The starting design was a 72-residue minibinder whose two helices lay against a largely helical surface of its target, a carrier domain-containing protein from a Flavobacteriales bacterium.

Target sequence, possibly one domain of a larger protein: MSLNEVTLRERVRAALAPRLAEMGLTQADVGDGMSLTQSGVLDSFALMELIGGLEQALGVELDFEAIEPERITTVKGLASAFAQALAA

Starting binder sequence: SPELRRLKRELREALKRLQELYRQLKEVKREIAEGGGPPSPEDQAKLEELRVQFRETFKRVMELDAQIKANQ

Folding the sequences together gives this model.
């Protein structure tokens, strides 16, 4: 795995930390493949805000038309999507 | 199958709308930030309208994706 993907999973998890704290959850409660929206950790607007913050910090934009929808709902899927966007 | 083709067409259209709503939300937020003060009543109404539409469209995208996977 490239350095970018390992770092990107850590970035996504750091962005989740305030929400997890609000819910009384820890990082261990969130698997890399767990749906953040189906689990109730994020609603879709909160997911959009998380993606927007990552886009700004990383200097890239995701193309939702080009990404399988389920992919943007998980820690590993987001990290993979951003890694792919950074490599372009 | 005709049903699968219809679902895939609808998913493409929903994804286009989701992308456009996302772009509009970012634009409204940028305009509010550049204004420096609290959002105007017009900006607040626009933001709330877009948030509702985004949530509805996101739900539809995920429902269509699940239906397509169930048909494959």
């Amino acid at each position: 795995m490239s350095l970018n993907e390992v770092t990107l999973r850590e970035r996504v998890r750091a962005a989740l930390a305030p929400r997890l704290a609000e819910m009384g959850l820890t990082q261990a409660d969130v698997g890399d493949g767990m749906s953040l929206t189906q689990s109730g950790v994020l609603d879709s607007f909160a997911l959009m805000e998380l993606i927007g913050g990552l886009e700004q910090a990383l200097g890239v934009e995701l193309d939702f038309e080009a990404i399988e929808p389920e992919r943007i709902t998980t820690v590993k899927g987001l990290a993979s999507a951003f890694a792919q966007a950074l490599a372009a | 199958s005709p049903e699968l083709r219809r679902l895939k067409r609808e998913l493409r259209e929903a994804l286009k709308r989701l992308q456009e709503l996302y772009r509009q939300l970012k634009e409204v937020k940028r305009e509010i930030a550049e204004g420096g003060g609290p959002p105007s009543p017009e900006d607040q109404a626009k933001l709330e309208e877009l948030r509702v539409q985004f949530r509805e469209t996101f739900k539809r995208v995920m429902e269509l994706d699940a239906q397509i996977k169930a048909n494959q």

All structures and binding effects described here were predicted by computer, and none was measured at the bench.

The binder's first helix ran past the target's Met48, Phe64 and several glutamates, while its second covered the target's Ser44, Phe45, Leu47 and Pro69. Each variant was made from the best design so far, called the working design, and compared with it.

The first substitution, K29M, replaced a first-helix lysine that formed a salt bridge with the target's Glu49. Predicted affinity rose, and the variant became the working design. Met29 rested against the target's Met48, suggesting that nonpolar contact was worth more here than the charge pair.

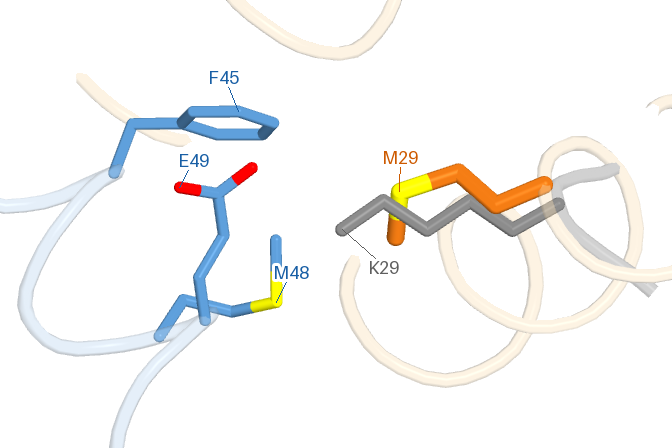
K29M is shown beside the target's Phe45, Met48 and Glu49, with the old side chain in gray, the new one in orange and target residues in blue. In every panel, a dashed line is a polar contact in that particular model; the text goes by what most predictions agree on, which may be fewer bonds.

On the second helix, M62F changed a methionine that touched the target's Pro69. This variant underperformed in silico and was set aside. Phe62 reached the target's Glu70 and Thr73 as well as Pro69, so wider contact was not enough. The rigid ring may have fitted less comfortably than the flexible methionine.

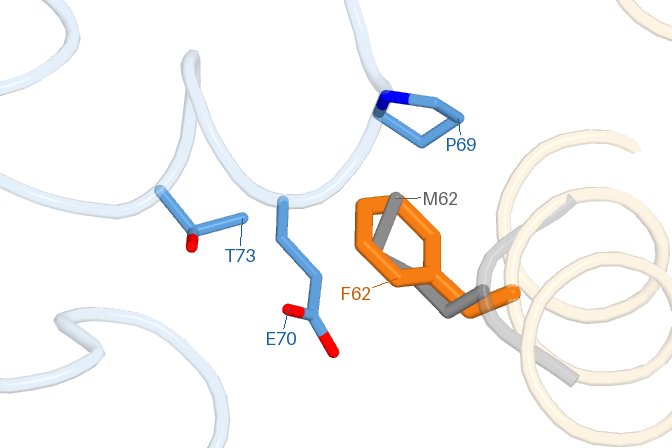
M62F is shown with the target's Pro69, Glu70 and Thr73.

Q19E altered a first-helix glutamine that lay against the target's Phe64 and hydrogen-bonded to its backbone. Predicted affinity fell sharply, and Gln19 stayed. Glu19 kept both interactions but brought a negative charge close to the target's Asp63 and Glu65, and the binder's Leu18 lost contact with Phe64. Since glutamine and glutamate are nearly the same shape, repulsion was the likely cause.

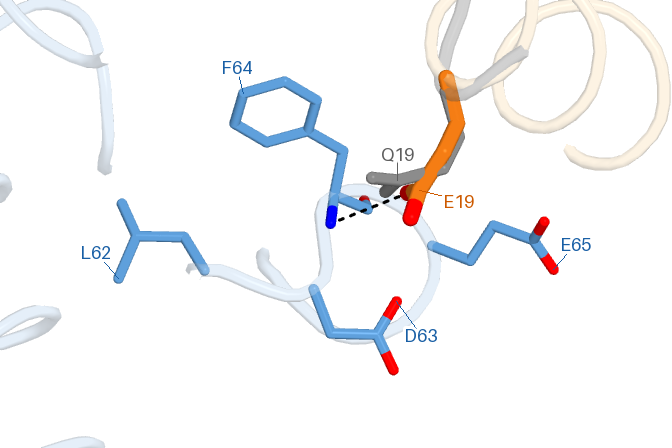
Q19E is shown with the target's Leu62, Asp63, Phe64 and Glu65.

One turn away, K16L replaced a lysine that leaned on the target's Glu65. The variant came out behind in the prediction and was dropped. Leu16 touched the same glutamate, so the contacts did not explain the loss. A positive charge may have been useful near this acidic stretch even without a salt bridge.

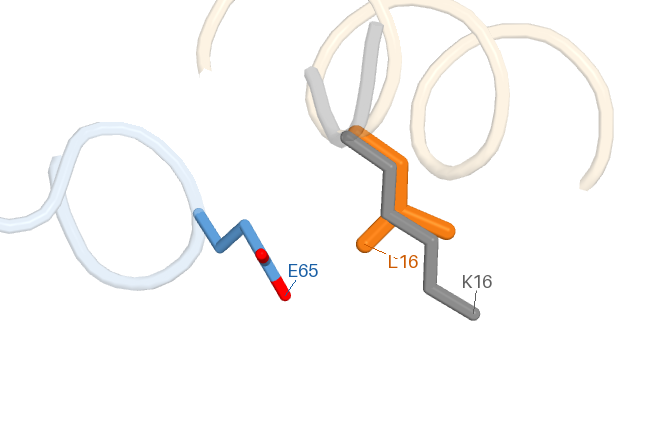
K16L is shown next to the target's Glu65.

F58H changed a second-helix phenylalanine that sat against the target's Thr37, Ser44 and Leu47. The substitution was expected to hurt considerably and was not kept. His58 still met Thr37 and Ser44, adding a hydrogen bond to the serine, but no longer reached Leu47. Elsewhere, the binder's Met62 picked up the target's Glu70. The new bond apparently could not make up for the loss of a larger, nonpolar ring.

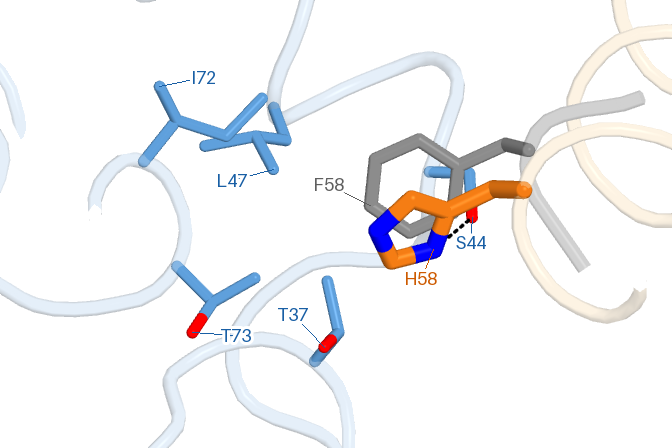
F58H is shown among the target's Thr37, Ser44, Leu47, Ile72 and Thr73.

F58N put asparagine in place of the same ring, beside the target's Thr37, Ser44 and Leu47. Predicted affinity decreased steeply, and Phe58 remained. The variant could not be placed reliably on the target, so its contacts were unknown. Taken with the histidine result, this suggested that the site needed hydrophobic bulk that smaller, polar side chains could not supply.

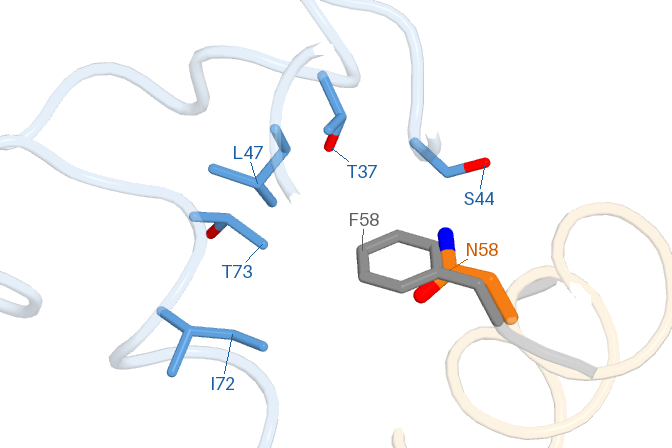
F58N is overlaid on the earlier design's pose, near the target's Thr37, Ser44 and Leu47.

Back on the first helix, K26R replaced a lysine that formed salt bridges with the target's Glu55 and Glu61. Predicted affinity was essentially unchanged, and the lysine was retained. Arg26 gave up those bridges to lie against the target's Gly52 and hydrogen-bond to its backbone. With the positive charge preserved, one set of interactions seemed to offset the other.

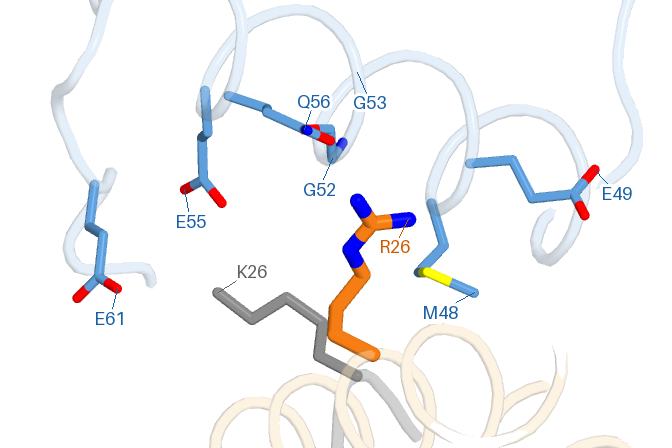
K26R is shown with nearby target residues, including Gly52, Glu55 and Glu61.

Near the end of the second helix, K69L removed a lysine that was salt-bridged to the target's Glu68 and Glu70. The variant came out far behind in the prediction and was discarded. Leu69 only grazed the target's Arg71, and the binder shifted position. Its Arg12 now met the target's Phe64 and Pro69 and hydrogen-bonded to the backbone of Ile67. Meanwhile, the binder's Leu15 and Leu18 parted from the target's Glu65 and Phe64, respectively, and the binder's Gln19 lost its backbone hydrogen bond. The salt bridges had probably helped hold the whole interface in register.

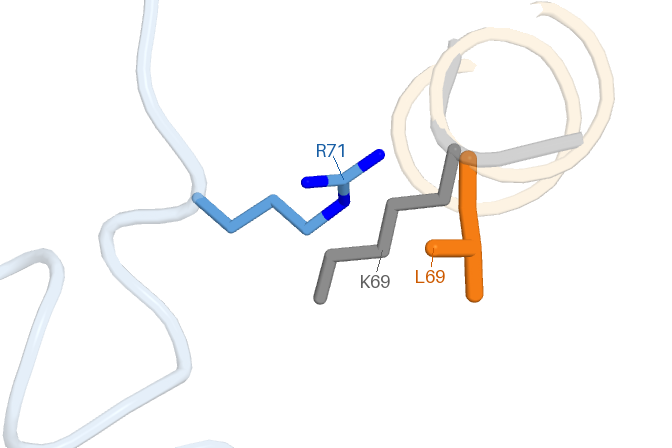
K69L is shown near the target's Arg71, with the old binder overlaid on the new pose.

R51P changed a second-helix arginine that rested on the target's Phe45. Predicted affinity fell, so Arg51 was kept. Pro51 still touched that ring, and the binder's Arg55 came into contact with it too. The cost more plausibly lay in the backbone, because proline lacks the amide hydrogen that a helix uses for its internal bonding.

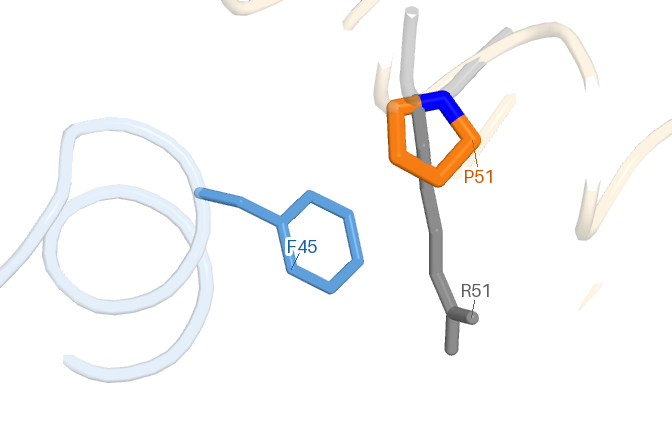
R51P is shown beside the target's Phe45.

Earlier in that helix, K46R exchanged a lysine that had no consistent contact with the target. The variant performed on a par with the working design in silico and was not adopted. Arg46 also found no lasting partner, which probably explained why this charge-preserving swap mattered little.

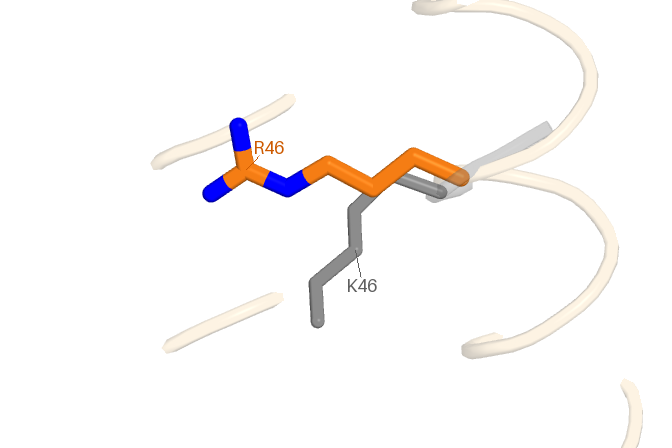
K46R is shown with no target residue close enough to be drawn.

Y22F removed the hydroxyl from a first-helix tyrosine that lay against the target's Met48, Glu55 and Phe64 and hydrogen-bonded to Glu55 and the backbone of Gly52. The variant outperformed the working design in silico, and Y22F was carried forward with K29M. Phe22 kept the ring's contacts and also packed against the target's Ile51 and Gly52. The binder's Leu15 now reached the target's Phe64, and the binder's Gln19 gained a hydrogen bond to the backbone of the target's Leu62. A hydroxyl must shed water to enter an interface, and its bonds here may not have repaid that cost. Without it, the ring seemed to settle more snugly.

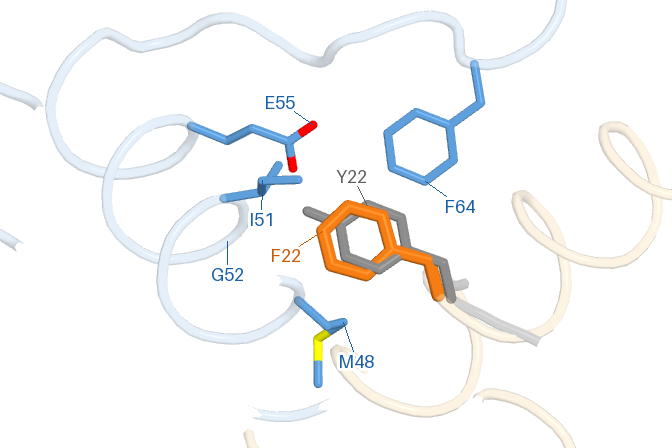
Y22F is shown among the target's Met48, Ile51, Gly52, Glu55 and Phe64.

K16L was then tried in this new background, where the lysine still touched the target's Glu65. Predicted affinity decreased, and Lys16 stayed. Leu16 maintained the contact, but the binder's Leu11 and Met62 drew away from the target's Pro69 and Thr73, respectively. The repeated result supported the idea that the lysine's charge was useful.

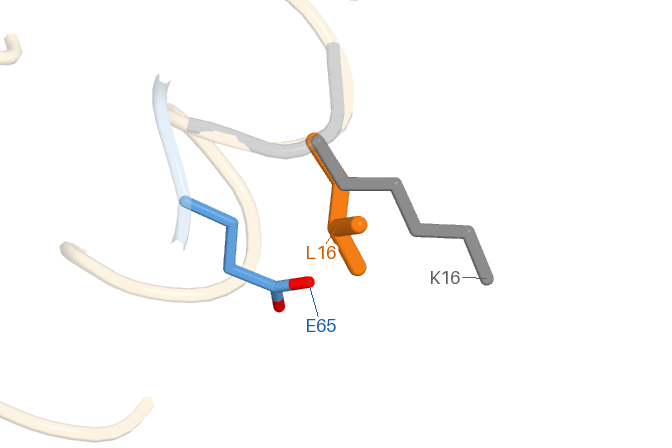
K16L is shown in the later background, beside the target's Glu65.

F54W enlarged a second-helix ring that sat on the target's Ser44 and Met48. Predicted affinity increased, and the substitution joined the working design. Trp54 kept those contacts, extended to the target's Phe45 and Phe64, and hydrogen-bonded to the backbone of Ser44. Tryptophan probably suited the site because it combines a broad nonpolar face with a hydrogen-bond donor.

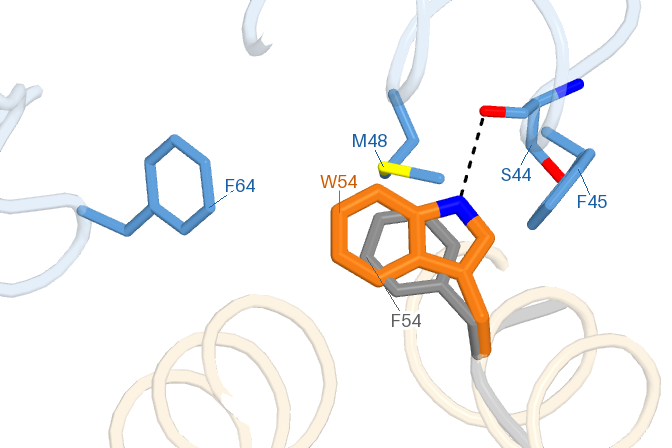
F54W is shown with the target's Ser44, Phe45, Met48 and Phe64.

R12Q neutralized a first-helix arginine that made no stable contact with the target in the working design. The prediction came out about level, and Arg12 was left in place. Gln12 just brushed the target's Glu65, while the binder's Met62 gained contact with the target's Glu70. The position appeared to be peripheral in this pose.

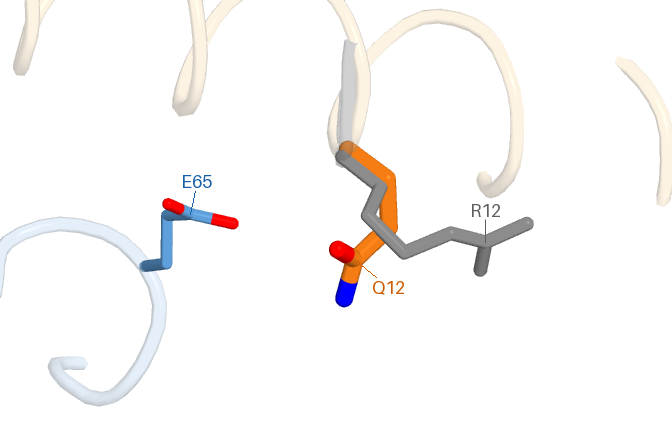
R12Q is shown near the target's Glu65.

Farther along that helix, L18S replaced a leucine that pressed against the target's Phe64. The variant underperformed by a wide margin in silico and was rejected. Ser18 scarcely reached the ring. The small, polar side chain probably left a gap in the hydrophobic packing, and it may also have weakened the helix.

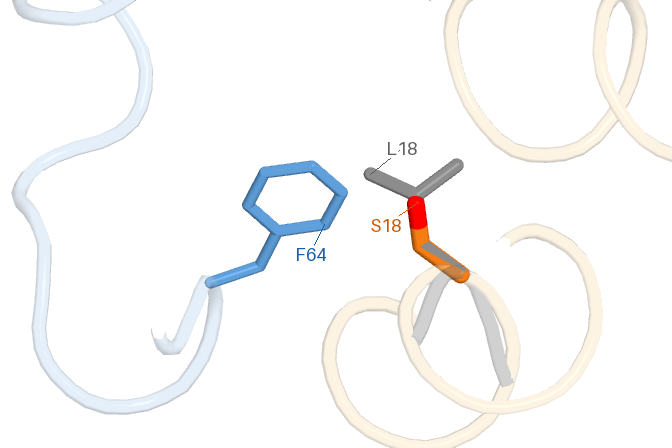
L18S is shown beside the target's Phe64.

E10Q took the charge off a first-helix glutamate that had no persistent partner on the target. The substitution was expected neither to help nor to hurt, and Glu10 remained. Gln10 likewise stayed out of the interface, suggesting that removing a negative charge did little when it lay away from the target's acidic groups.

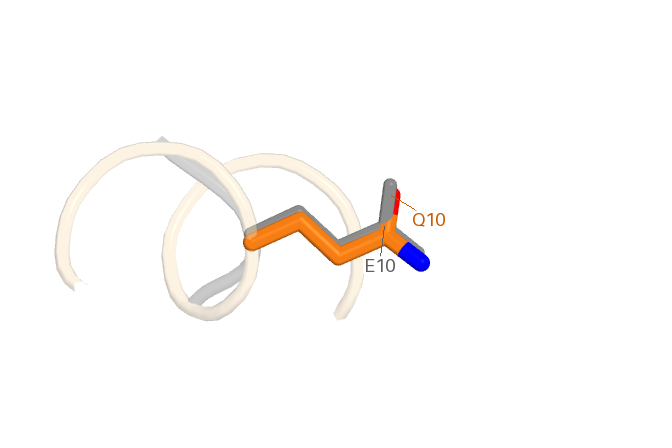
E10Q is shown without target residues, as none lies near enough to be drawn.

D65S changed a second-helix aspartate that touched the target's Pro69 and sat near the like charges of its Glu68 and Glu70. Predicted affinity held about steady, so the working design stood. Ser65 kept the proline contact and hydrogen-bonded to the target's Glu70. These contacts looked more favorable and did not explain the lack of gain.

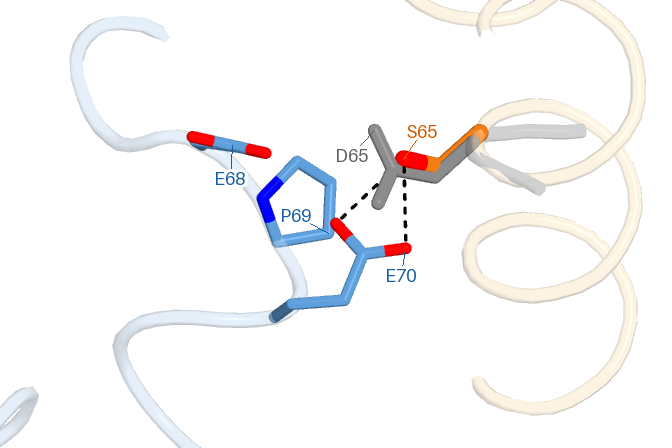
D65S is shown with the target's Glu68, Pro69 and Glu70.

D65N converted the same aspartate, set against the target's Pro69 and near its flanking glutamates, to a neutral amide. The variant roughly matched the working design in silico and was not taken forward. Asn65 stayed on Pro69 and hydrogen-bonded to the target's Glu68. Since neither neutral replacement helped, the repulsion was perhaps mild, softened by water or by the binder's nearby Lys69.

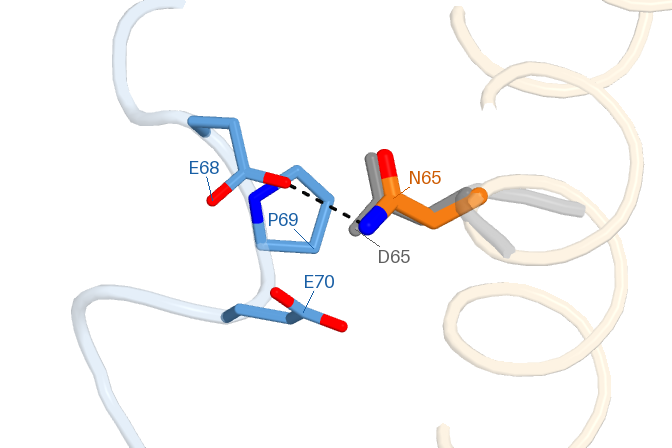
D65N is shown with the target's Glu68, Pro69 and Glu70.

The best design overall carried K29M, Y22F and F54W. It came out far ahead of the starting design in the prediction, and its interface was modelled with confidence.

Final binder sequence: SPELRRLKRELREALKRLQELFRQLKEVMREIAEGGGPPSPEDQAKLEELRVQWRETFKRVMELDAQIKANQ

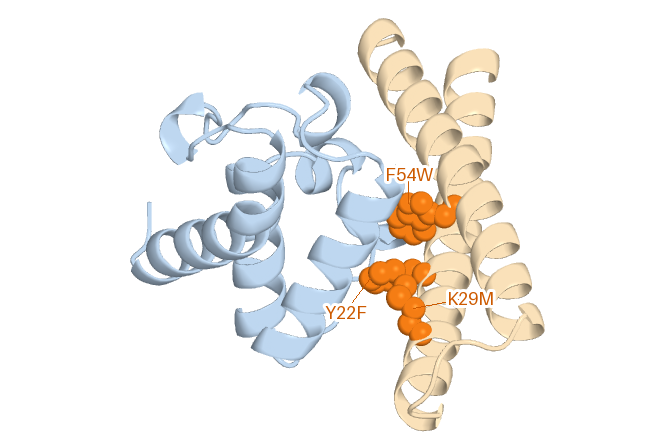
The final complex is shown with the target in pale blue, the binder in pale orange and the side chains that differ from the start as orange spheres.

Against this target, the predictions favored a well-filled hydrophobic center over the target's Met48 and Phe64. On the binder, that meant leucine at position 18, a ring without a hydroxyl at 22, methionine at 29 and tryptophan at 54, where it could also bond to the target's backbone. Alongside these, they favored phenylalanine at 58 against the target's Leu47 and a flexible methionine at 62 against its Pro69.

Around that center, the predictions favored side chains compatible with an acidic rim: a neutral glutamine at binder position 19 to bond to the target's backbone, lysine at 16 near the target's Glu65, and lysine at 69 to pair with its Glu68 and Glu70. Either lysine or arginine served at 26, and positions 10, 12, 46 and 65 tolerated the substitutions tried. The changes to avoid, by the same predictions, were a negative charge at 19, leucine in place of the lysines at 16 or 69, smaller polar residues at 18 or 58, phenylalanine at 62 and proline within the helix at 51.